# Mutations in a helical minibinder against a DUF4326 protein

The starting design is a 71-residue minibinder that lays two helices against a DUF4326 domain-containing protein from Rhodobacterales.

Target: MGDRITLSRAKGWRKPEGAIIVARPSLWGNPWAVGTPGQLSAYIIGRYNLPVDMTQAEAVEAYRAWLRGDHLAHDHLPDCLTPFGRVAIKDHLHARRQLIHANLHTLRGHDLACWCKQGKPCHADVLLEIANQ

Starting design: NIEIDLYRDKVRAMDRYVRKFRRIVRKAKKRGDKKLFEESRRDLQDAKNFRAGWRSELKFYKEEDERERNQ

A model of the two together, with the target as the first chain:
Amino acid sequence: MGDRITLSRAKGWRKPEGAIIVARPSLWGNPWAVGTPGQLSAYIIGRYNLPVDMTQAEAVEAYRAWLRGDHLAHDHLPDCLTPFGRVAIKDHLHARRQLIHANLHTLRGHDLACWCKQGKPCHADVLLEIANQ
Amino acid sequence: NIEIDLYRDKVRAMDRYVRKFRRIVRKAKKRGDKKLFEESRRDLQDAKNFRAGWRSELKFYKEEDERERNQ
């Protein structure tokens, strides 16, 4: 079972061999980003995630619920989306969840690296739990 | 590449929605249907934002795939 690794930009720091980066942009990234869900831009919608008015811990729990197939994740969609936009995001989240589950086996036994500080909630913890079941 | 296929399909879908909403906006304006005009303009903007976002993701994953092939 792997460990959670915090990425660093410090000079001389190197990612441990065999560790898999699960931060954005990657398949594994958490779509729910802590932020102000006001005006969405192409950069926010397509590149990274959906800004939500929630704590970091709540965003991680939304990620966990989403991967479990729990529809409560839909309660965290940004309010600024049109009805069309809400359907488009739900379809994307459904497809992406399926891809994550189809590839979870590639994470088994590996250390998982992300930018979250040690001791802070991170979606990497969810991936470690699910991939090593 | 799974991500390339995913975002390619999303771009194609958004291209279709952009064309659809442009037609609706045009017809709503011609008919003076203010409610439909405003609603379809917002839908068009969302579709454009999604298309641009998915295009950016598609470009990123294509470049990453090319880099891995050429290492």

The binder's first helix follows a target helix, with Ile2 and Leu6 against target Leu99, Tyr7 and Lys10 against target His92, and Met14, Tyr17 and Phe21 around target Phe84. Its second helix runs from target Thr82, past Ala88 and Ile89, to the target loops bearing Arg47 and Pro25.

All structures and outcomes here are computed predictions, with no experiment behind them. Each design adds one mutation to the parent, meaning the best design so far.

## D46E

D46E leaves predicted binding about the same and is not kept. In helix 2, binder Asp46 hydrogen-bonds to the side chain and backbone of target Thr82. The longer glutamate preserves both bonds and reaches target Leu81 and Gly85 while leaving Phe84, so either acid seems to serve.

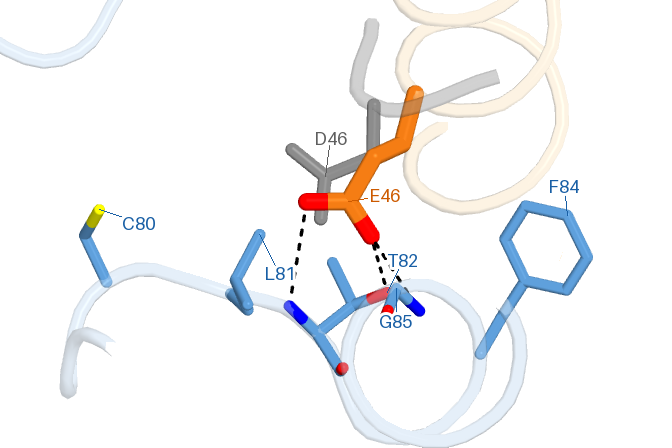
D46E, with the old side chain gray, the new one orange, and target residues including Leu81, Thr82 and Gly85 blue. Each close-up shows one of several predicted models, with close polar atoms joined by dashes; the text goes by what most predictions agree on, which may be fewer bonds.

## Y61L

The predicted effect of Y61L is neutral, and the parent stays. Here binder Tyr61, in helix 2, only grazes target Pro25, Ser26 and Leu27. Leucine makes no lasting contact, but in this parent there is apparently little to lose.

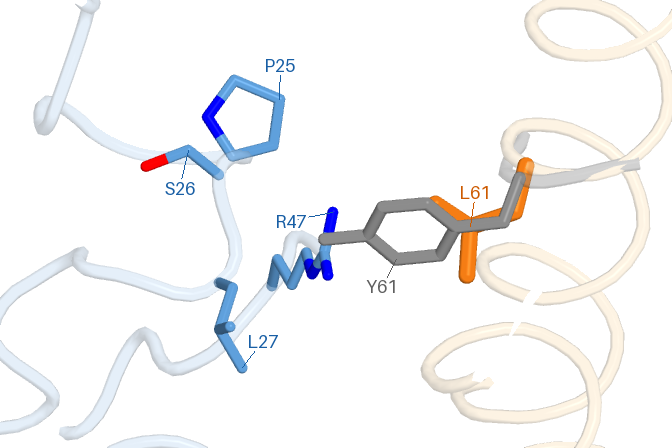
Y61L beside target Pro25, Ser26, Leu27 and Arg47.

## R42Y

R42Y is expected to give a weaker binder and is dropped. Binder Arg42, in helix 2, just brushes target Thr82. The tyrosine design cannot be placed reliably, so contacts offer no explanation.

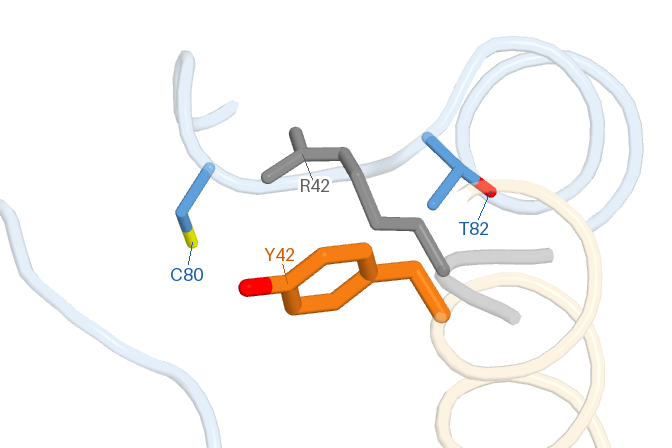
R42Y near target Cys80 and Thr82.

## E3M

E3M is expected to give a stronger binder and becomes the parent. Binder Glu3, early in helix 1, hardly reaches target Leu27, whereas methionine settles against it. A flexible, nonpolar side chain probably suits that leucine better than a charged one.

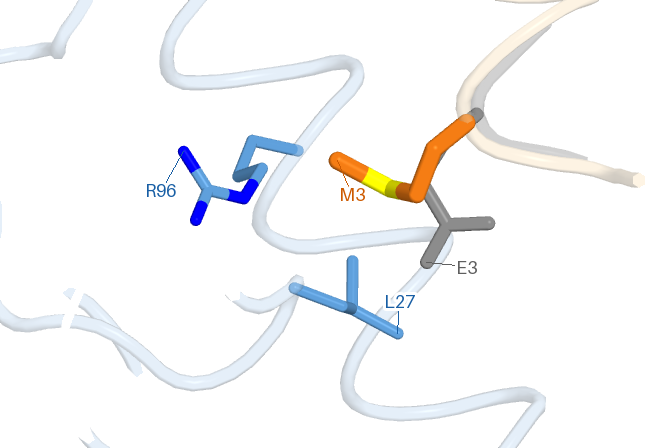
E3M with target Leu27 and Arg96.

## G53Q

The predicted effect of G53Q is positive, and it is carried forward. In helix 2, glycine's faint contact with target Ala42 and Gly46 gives way to glutamine's faint contact with target Tyr43. Contacts elsewhere are both gained and lost, leaving the cause unclear, though replacing glycine may steady the helix.

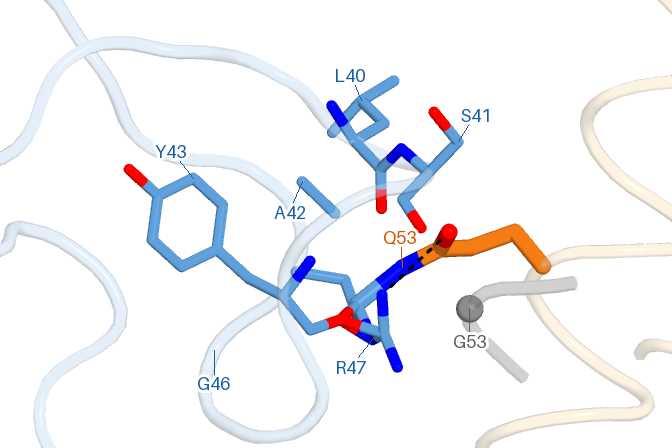
G53Q among target Ala42, Tyr43 and Gly46.

## K10S

With K10S, the design is expected to be a stronger binder, and it takes over as parent. Binder Lys10, in helix 1, lies against target His92 and bonds to the backbone of target Asp91. Serine instead hydrogen-bonds to His92. Its small size may let the helices seat more closely, since binder Leu6 now meets that histidine and binder Met14 and Trp54 reach target Ala88.

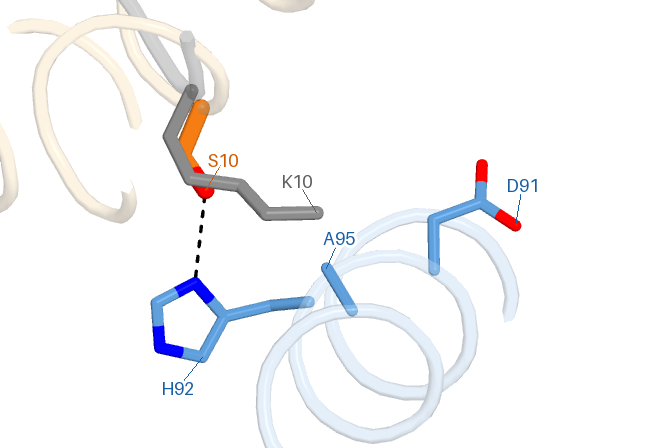
K10S facing target Asp91, His92 and Ala95.

## W54I

W54I has a negative predicted effect, so tryptophan stays. Binder Trp54 spans target Ala88 and His92 from helix 2. The shorter, branched isoleucine holds neither, which suggests this position needs reach. Binder Ser10 also loses its hydrogen bond.

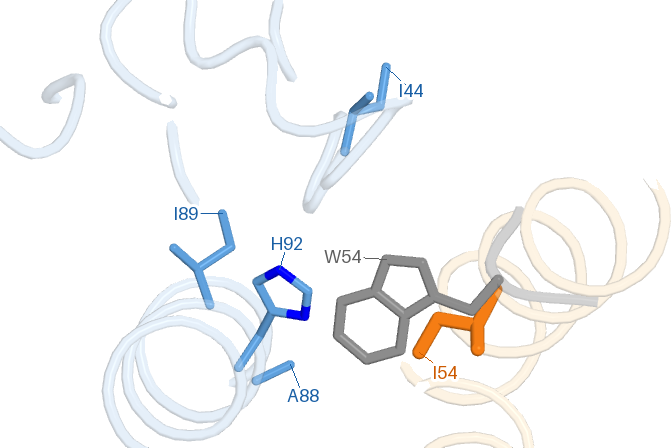
W54I opposite target Ala88, Ile89 and His92.

## F60Y

Predicted binding hardly moves with F60Y, which is not adopted. Late in helix 2, either ring rests on target Pro25 and Arg47, and the added hydroxyl finds no bonding partner on the target.

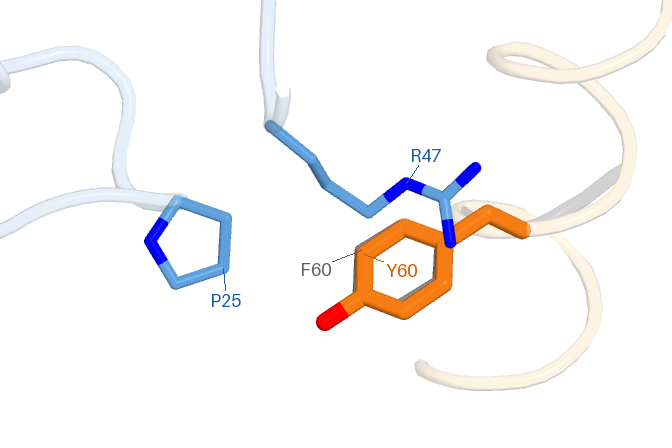
F60Y beside target Pro25 and Arg47.

## L6F

A weaker binder is expected from L6F, and the parent stands. Phenylalanine touches the same target residues as leucine: His92, Ala95, Arg96 and Leu99. However, binder Ser10, Met14 and Gln53 lose contacts, so the bulkier ring may disturb the fit beyond its own site on helix 1.

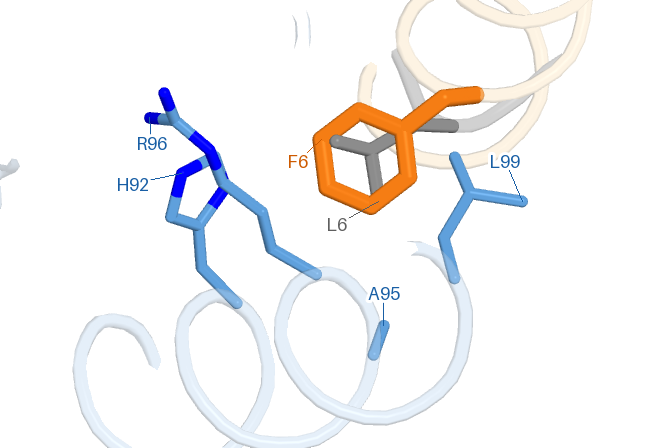
L6F against target His92, Ala95, Arg96 and Leu99.

## F21E

For F21E the predicted effect is negative, and the mutation is discarded. Binder Phe21, in helix 1, leans on target Phe84, while glutamate makes no stable contact. A carboxylate is probably a poor replacement for ring-to-ring packing.

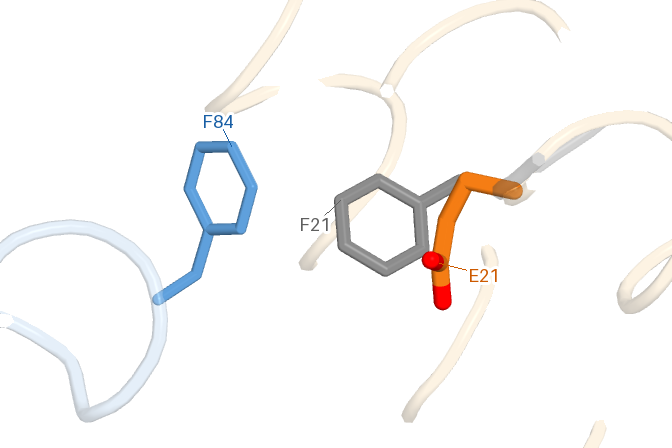
F21E near target Phe84.

## M3Y

M3Y is expected to make a much weaker binder and is set aside. In this parent, binder Met3 lies against target Leu27 and Tyr48. Tyrosine adds target Ser26 and a bond to the Leu27 backbone but gives up Tyr48, and binder Met14 leaves target Ala88. Of the three residues tried here, flexible, nonpolar methionine seems to fit best.

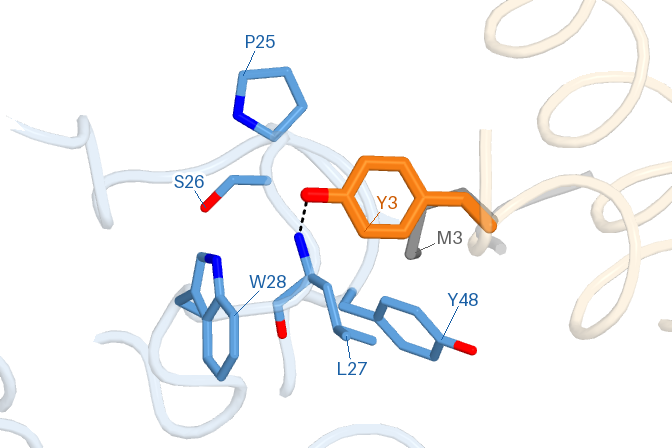
M3Y with target Ser26, Leu27 and Tyr48.

## A47M

The predicted effect of A47M is negative, so alanine remains. Both side chains touch target Phe84 from helix 2, but with methionine, binder Phe21 loses that ring, and binder Ser10 and Met14 also lose contacts. Crowding is a likely cause.

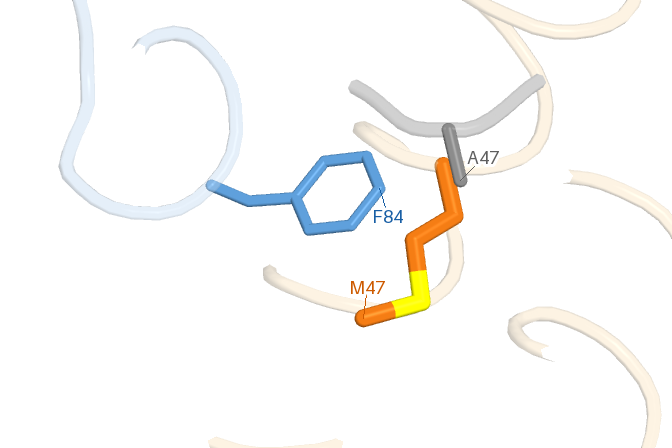
A47M next to target Phe84.

## Y61M

Y61M has a strongly negative predicted effect and is not kept. Binder Tyr61 now rests on target Pro25 and Tyr48, hydrogen-bonding to the former's backbone and the latter's side chain. Methionine retains only the Tyr48 packing, and neighboring binder Phe60 loses its contacts. Leucine was probably tolerated earlier because Tyr61 was scarcely engaged in that parent.

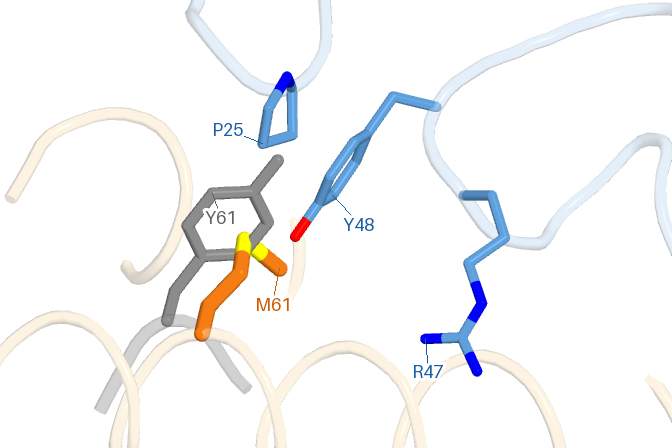
Y61M beside target Pro25, Arg47 and Tyr48.

## Y7L

A far weaker binder is expected with Y7L, leaving the parent in place. Binder Tyr7 bridges target Tyr48 and His92 from helix 1, whereas leucine only skims the histidine. The binder shifts, gaining bonds to target Thr82 while its Gln53, Trp54 and Glu57 lose contacts. The aromatic ring may help set the binder's orientation.

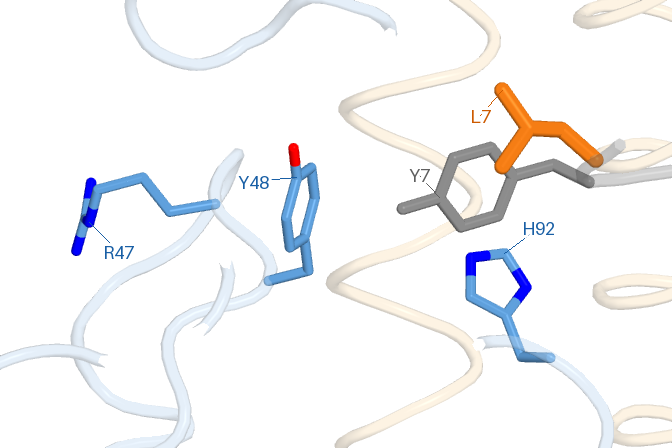
Y7L among target Arg47, Tyr48 and His92.

## W54R

W54R makes little predicted difference and is not carried forward. Arginine trades tryptophan's packing for a hydrogen bond to the backbone of target Ala88. Unlike isoleucine, it still reaches the target, which may explain the tolerance even though binder Ser10 and Met14 lose contacts.

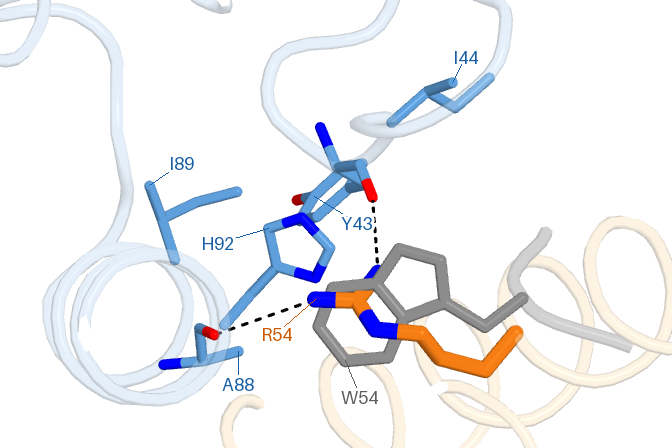
W54R opposite target Ala88, Ile89 and His92.

## L6A

With L6A the predicted effect is large and negative, so leucine stays. Alanine gives up target His92, Ala95 and Arg96 and scarcely reaches Leu99. Together with L6F, this suggests a site that needs filling but has limited room.

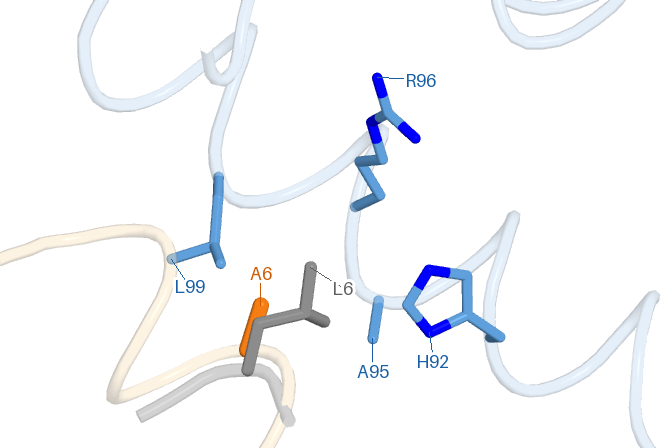
L6A facing target His92, Ala95, Arg96 and Leu99.

## Y17D

The Y17D design is expected to be a much weaker binder and is dropped. Aspartate still touches target Phe84 from helix 1, but it puts a small charged group where a broad ring lay, probably covering that nonpolar surface poorly. Binder Met14 also loses target Ala88.

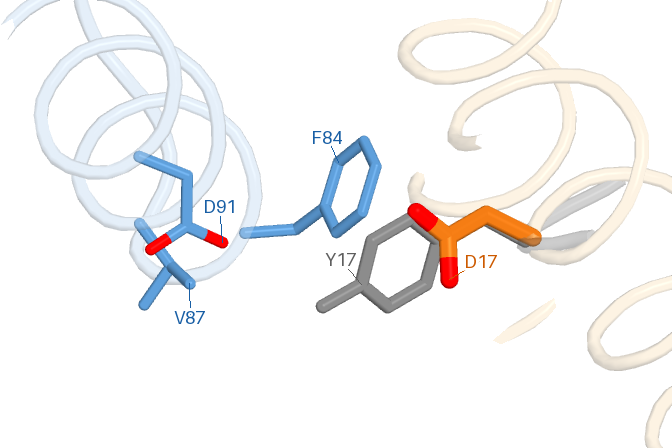
Y17D near target Phe84, Val87 and Asp91.

## K35E

No appreciable change is predicted for K35E, and the parent is retained. Neither side chain at this helix 2 position keeps contact with the target, which likely explains why reversing the charge matters so little.

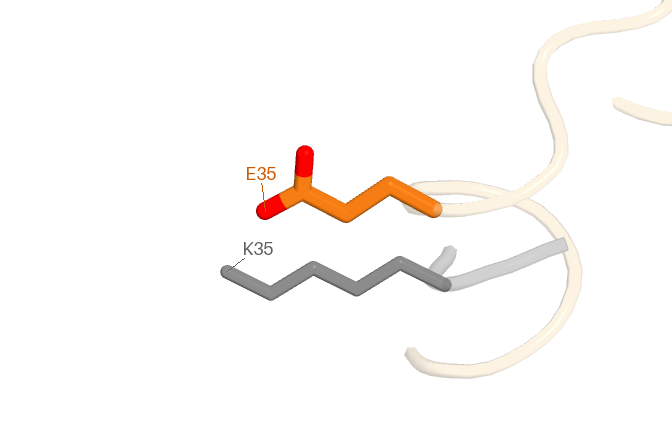
K35E, with no target residue close enough to be drawn.

## M14Y

The predicted effect of M14Y is strongly negative, and methionine stays. Tyrosine keeps this helix 1 position on target Phe84 and Ala88 and adds a hydrogen bond to target Asp91. Yet the binder shifts, and although new contacts form elsewhere, its Ile2, Met3 and Leu6 all lose packing. The rigid ring may fit only by displacing the helix.

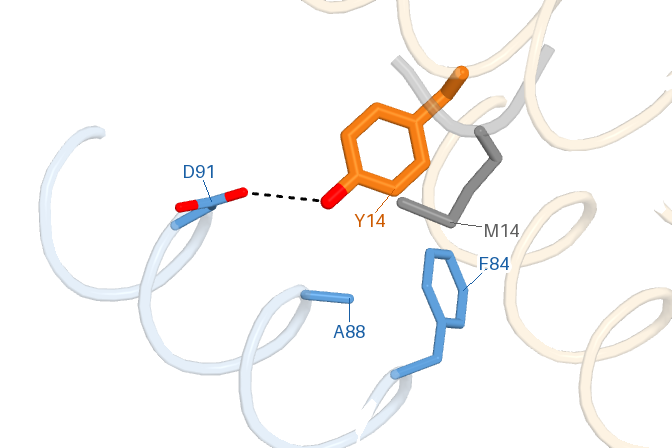
M14Y with target Phe84, Ala88 and Asp91.

## The final design and what the target wants

The best design carries E3M, G53Q and K10S. It is expected to be a far stronger binder than the start, and its interface is modelled with confidence.

Final design: NIMIDLYRDSVRAMDRYVRKFRRIVRKAKKRGDKKLFEESRRDLQDAKNFRAQWRSELKFYKEEDERERNQ

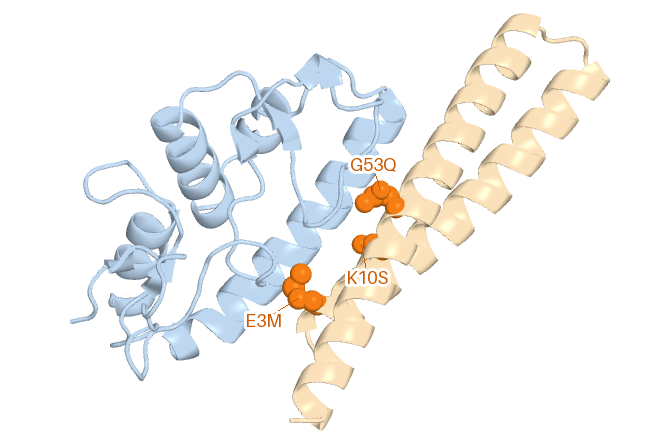
The final complex, with the target pale blue, the binder pale orange, and the side chains changed by E3M, K10S and G53Q as orange spheres.

Along helix 1, the predictions favor nonpolar side chains of well-matched size: Met3 against target Leu27 and Tyr48, Leu6 between target His92 and Leu99, and aromatic Tyr7 across target Tyr48 and His92. Small, polar Ser10 suits the spot beside that histidine. Target Phe84 is best surrounded by the binder's flexible Met14, aromatic Tyr17 and Phe21, and small Ala47.

Along helix 2, they favor an acid at position 46 for target Thr82, glutamine over glycine at 53, where it ends up against target Ile44 and Ile45, and a long side chain at 54. An aromatic ring at 60 and tyrosine at 61 engage the target loop at Pro25. Binder Phe50 sits on target Ala88 and Ile89, and binder Glu57 forms a salt bridge with target Arg47, though neither position is varied.

The predictions disfavor acids in place of the rings around target Phe84, smaller side chains at binder positions 6 and 7, and extra bulk at 3, 6, 14 and 47, even where that bulk brings a new hydrogen bond.